# A nanobody against a bacterial recombinase, substitution by substitution

The most distinctive residue of this site was a helix glutamate on the target, a bacterial recombinase, where arginines from the nanobody's CDR2 converged. All structures and binding changes described here are computational predictions, not experimental observations.

Target sequence: MEKLDKIFSEYVRIRDADANGYVHCYCCGYPIHWTNAQAMHFMNRRHLGTRFNEENVNAGCPPCNMYQNGNLEAYEAHLIREYGDSIIEKLTMLKTTVTKFAPYEIEEMTKHYKMEVKRLKKEKGL

Starting nanobody: QVQLVESGGGLVQAGGSLRLSCAASGISISDYAMAWYRQDPGKQRALVARIRISGHTIYDDSVKGRFTISRDNAKNTVHLQMNSLKPEDTAVYYCNALDIVSGEDYWGQGTQVTVSS

Numbering runs sequentially along each chain and follows no antibody scheme. The glutamate was the target's E82, flanked by R81 and Y83. The nanobody's CDR2 reached from there to the target's R15 and D16, while L98 and I100 of CDR3 rested on the target's R81 and H24, respectively. Each mutant was compared with the template, meaning the best design up to that point.

## CDR2 from the target's R15 to Y83

Benchmarked against the template, the S54D mutant ranked far lower for predicted binding. The binder's S54 had hydrogen-bonded to the backbone of the target's R15, lain against D16 and used its own backbone to bond to K124. The mutant gave no reliable pose. Aspartate probably suffered from being larger, lacking a hydroxyl donor and bringing negative charge beside D16.

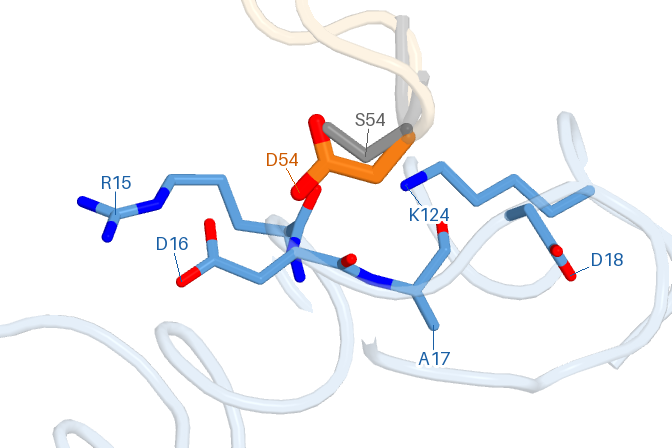
S54D overlaid on the template's pose near R15, D16 and K124, with the old side chain gray, the new one orange and target residues blue. The close-ups each come from a single predicted structure, whose polar contacts are dashed; the text follows the consensus of the predictions, so the two can differ.

Following I58T, predicted binding was reduced. The binder's I58 had leaned on the target's Y83, and threonine touched both Y83 and E82, so no loss of partners explains the result. A smaller, more polar side chain may simply have covered the aromatic ring less well.

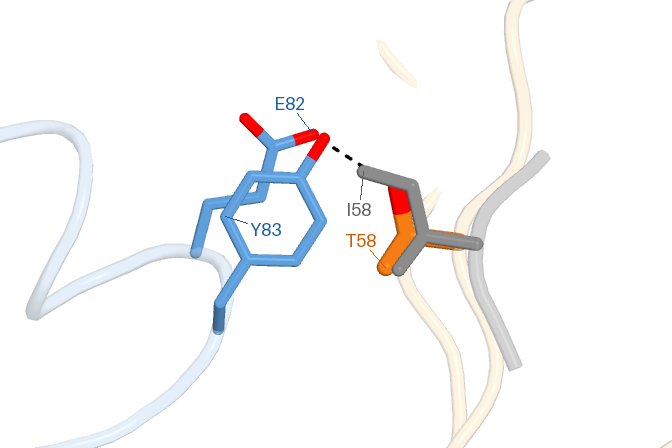
I58T beside the target's E82 and Y83.

With R52I, affinity was expected to fall sharply. The binder's R52 had formed salt bridges with the target's D16 and E82 and hydrogen bonds with N58 and Y83, despite the nearby positive charge of R15. Isoleucine can supply none of that chemistry, and the model could not place the mutant with confidence.

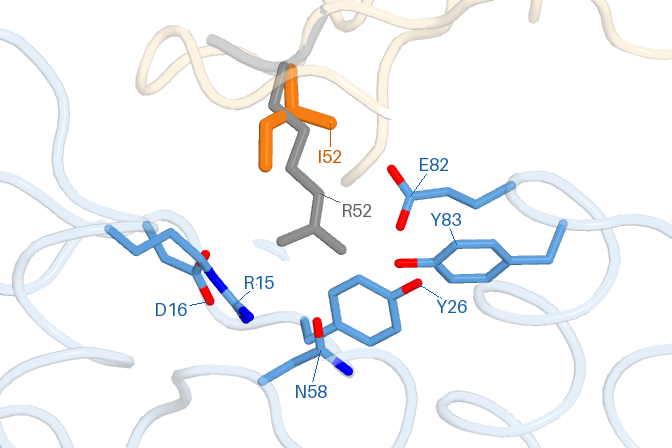
R52I overlaid on the template's pose among the target's D16, N58, E82 and Y83.

The S54I mutant ranked far below the template for predicted binding, and its pose was uncertain. Isoleucine added no charge, so repulsion could not be the whole story at this position. Extra bulk and the loss of serine's bond to the target's R15 backbone were likelier common causes.

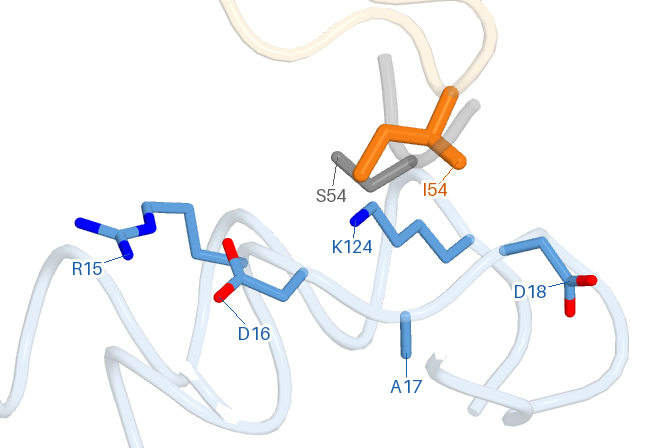
S54I near the target's R15, D16 and K124.

After R50Y, modelled binding was greatly reduced. The binder's R50 had lain along the target's E82, paired with its charge and hydrogen-bonded to the R81 backbone. No dependable pose emerged with tyrosine, which is neutral and presumably too rigid to follow arginine's path.

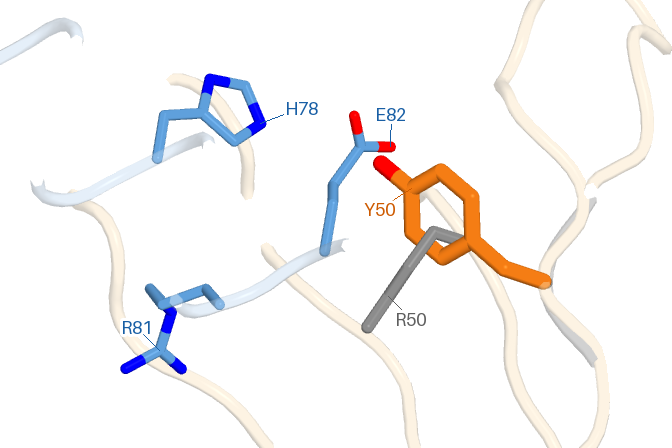
R50Y overlaid on the template's pose beside the target's R81 and E82.

With S54L, affinity was predicted to drop steeply, and no convincing complex formed. Leucine branches farther from the backbone than isoleucine, but it still put a greasy group where serine had met the target's R15 backbone and D16.

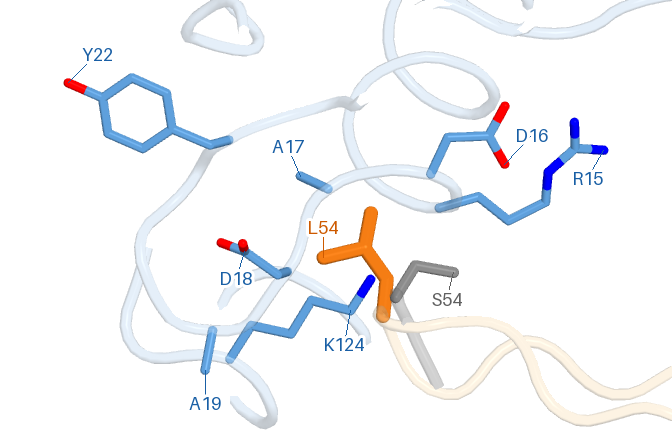
S54L overlaid on the template's pose near the target's R15, D16, D18 and K124.

Against the template, S54F ranked far lower for computed binding, again without a trustworthy pose. A phenyl ring could not replace serine's hydrogen bond and probably needed more room than the target offered beside D16.

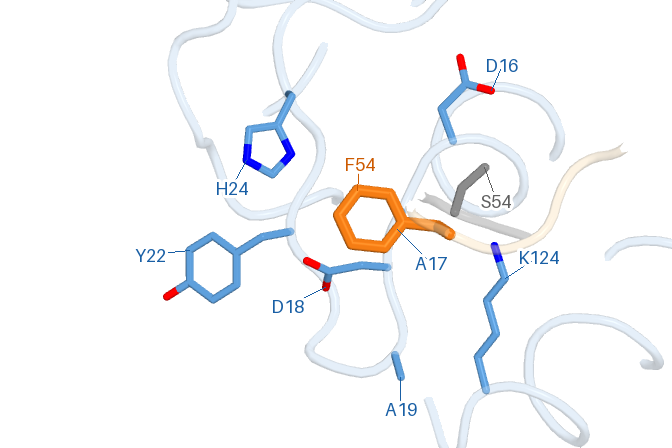
S54F overlaid on the template's pose near the target's D16, Y22, H24 and K124.

Following I58F, modelled binding was weakened. Phenylalanine might in principle have stacked on the target's Y83, where isoleucine had rested, but the pose was too uncertain to show it. Hydrophobicity alone apparently did not suffice, and shape may have mattered too.

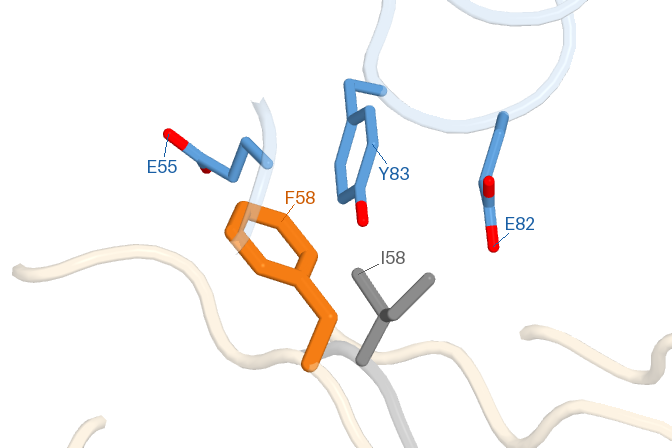
I58F near the target's E55, E82 and Y83.

With S54E, affinity was expected to decrease, though less severely than with the other substitutions at this position. Serine's contacts with the target's R15, D16 and K124 gave way to an unresolved pose. Glutamate's flexibility may have softened the penalty, but no contacts were available to confirm that.

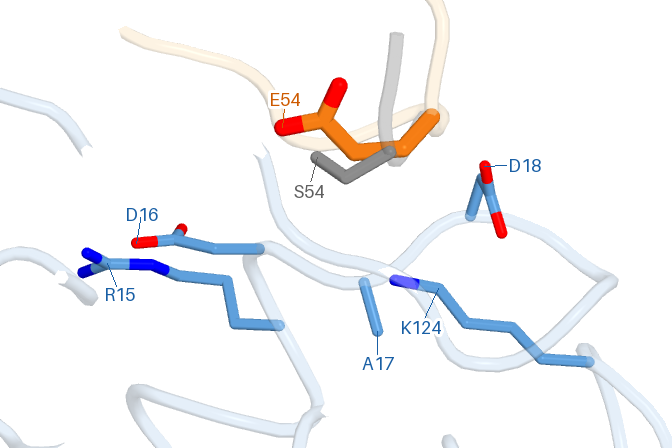
S54E near the target's R15, D16 and K124.

The R50G mutant ranked well below the template, a large predicted loss, and could not be placed reliably. Glycine removed the side chain that had engaged the target's R81 backbone and E82. Since both a ring and an empty space fared badly, the missing arginine chemistry seemed a better explanation than crowding.

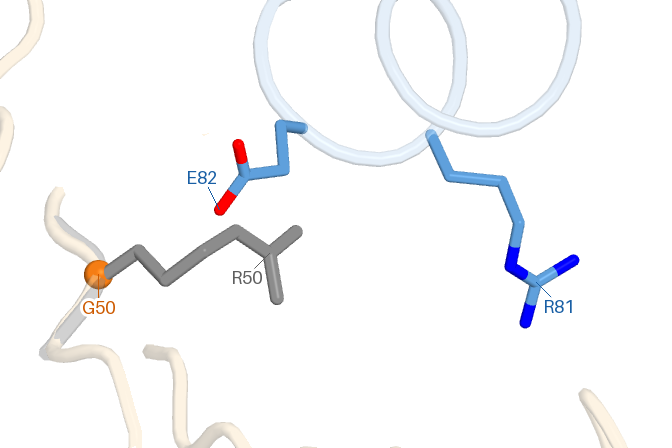
R50G overlaid on the template's pose beside the target's R81 and E82.

After I58Q, predicted binding was strongly reduced, with no settled pose. Glutamine put a flexible, polar side chain where isoleucine had covered the target's Y83. Together with threonine and phenylalanine, this suggested a preference for a compact aliphatic group. The starting design was still the template.

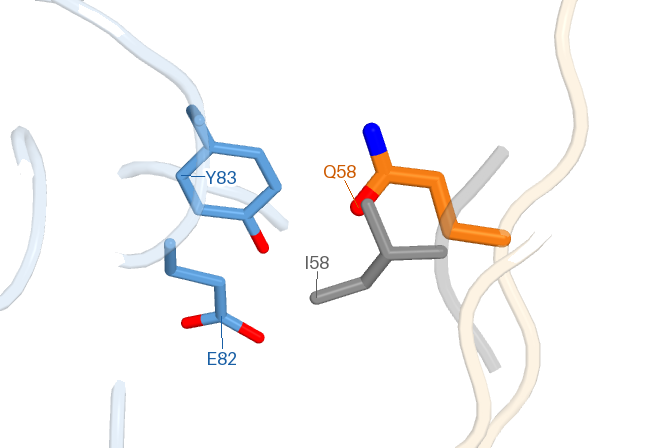
I58Q beside the target's E82 and Y83.

## The flanks of the site, at the target's E54 and H24

With H56Y, affinity was predicted to increase. The binder's H56 had rested against the target's R15. Tyrosine kept that contact and added a hydrogen bond to the target's E54. An aromatic ring suits the flat face of an arginine, and the longer reach of the hydroxyl probably brought the carboxylate into range. This mutant became the template.

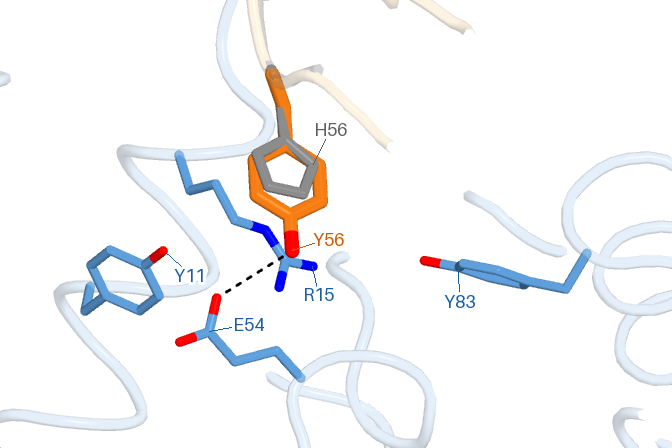
H56Y among the target's Y11, R15, E54 and Y83.

Benchmarked against that new template, I53R ranked far higher for predicted binding. The binder's I53 had only grazed the target's D18, whereas arginine lay against the target's H24 and hydrogen-bonded to it.

Contacts also shifted elsewhere. The binder's I100 left H24 for the target's Y26, and V101 gained packing and a backbone hydrogen bond with the target's H78. The binder's R50 lost its bond to the R81 backbone. The gain may therefore have come from both the new arginine contact and a reseated CDR3. I53R was carried forward alongside H56Y.

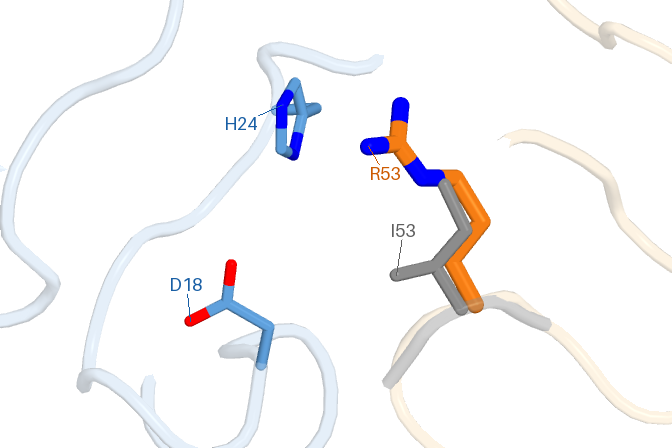
I53R beside the target's D18 and H24.

## The pocket between the target's D16 and E82

Following R52I, this time on the template carrying both substitutions, predicted binding was greatly reduced. The binder's R52 had still bridged the target's D16 and E82 and bonded to N58 and Y83, and isoleucine again left no credible pose. The added contacts on the flanks apparently could not make up for that network.

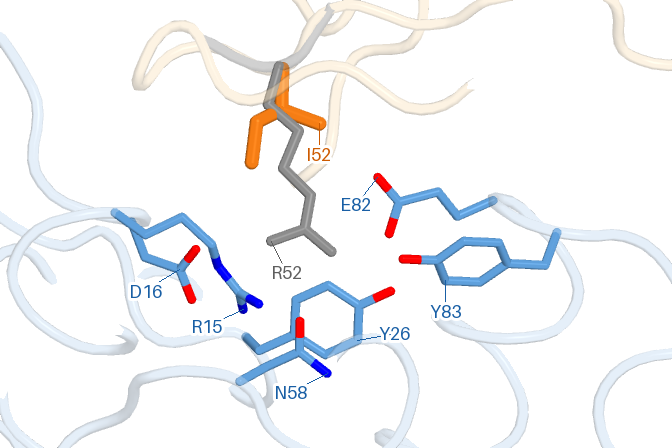
R52I overlaid on the updated template's pose among the target's D16, N58, E82 and Y83.

With R52H, affinity was expected to fall steeply, and the placement was unreliable. Histidine can hydrogen-bond, but it is shorter than arginine and mostly neutral at physiological pH. It probably could not span the target's D16 and E82 or balance their charges.

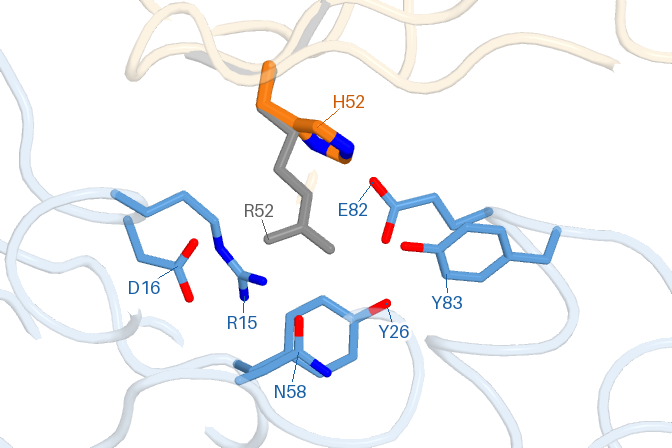
R52H overlaid on the updated template's pose among the target's D16, N58, E82 and Y83.

## The resulting complex

The best design carried I53R and H56Y. It ranked far above the starting nanobody for predicted binding, with a confidently modelled interface.

Its sequence: QVQLVESGGGLVQAGGSLRLSCAASGISISDYAMAWYRQDPGKQRALVARIRRSGYTIYDDSVKGRFTISRDNAKNTVHLQMNSLKPEDTAVYYCNALDIVSGEDYWGQGTQVTVSS

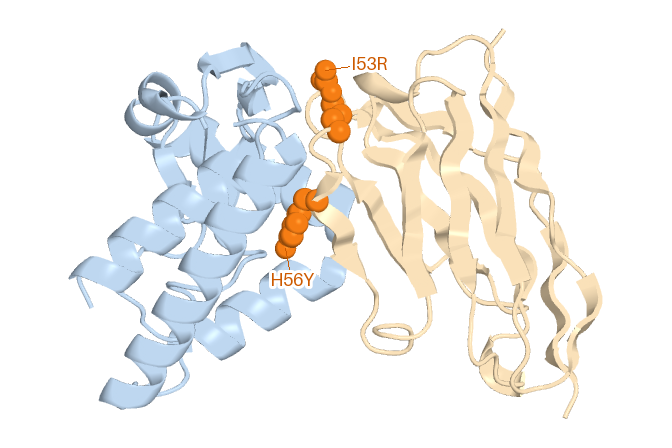
The whole complex, with the target pale blue, the nanobody pale orange and the side chains changed by I53R and H56Y as orange spheres.

## What this target wants from a binder

The predictions favored a CDR2 built around R52, whose long, positive side chain joined the target's D16, N58, E82 and Y83. They also favored arginine at binder position 50, which in the best design lay against the target's E82 and bonded to its backbone. Serine was preferred at binder position 54, beside the target's R15 backbone, and isoleucine at 58, against the target's Y83.

The predicted gains came from extending polar side chains toward the flanks: tyrosine at 56 for the target's R15 and E54, and arginine at 53 for its H24. In CDR3, the binder's L98, I100 and V101 added packing across the target's Y26, C28, G29, H78, R81 and E82, supported by backbone hydrogen bonds, although those binder positions were never varied.

The predictions argued against giving up the arginine at 50 or 52, putting larger hydrophobic or acidic residues at 54, and using polar or aromatic residues at 58.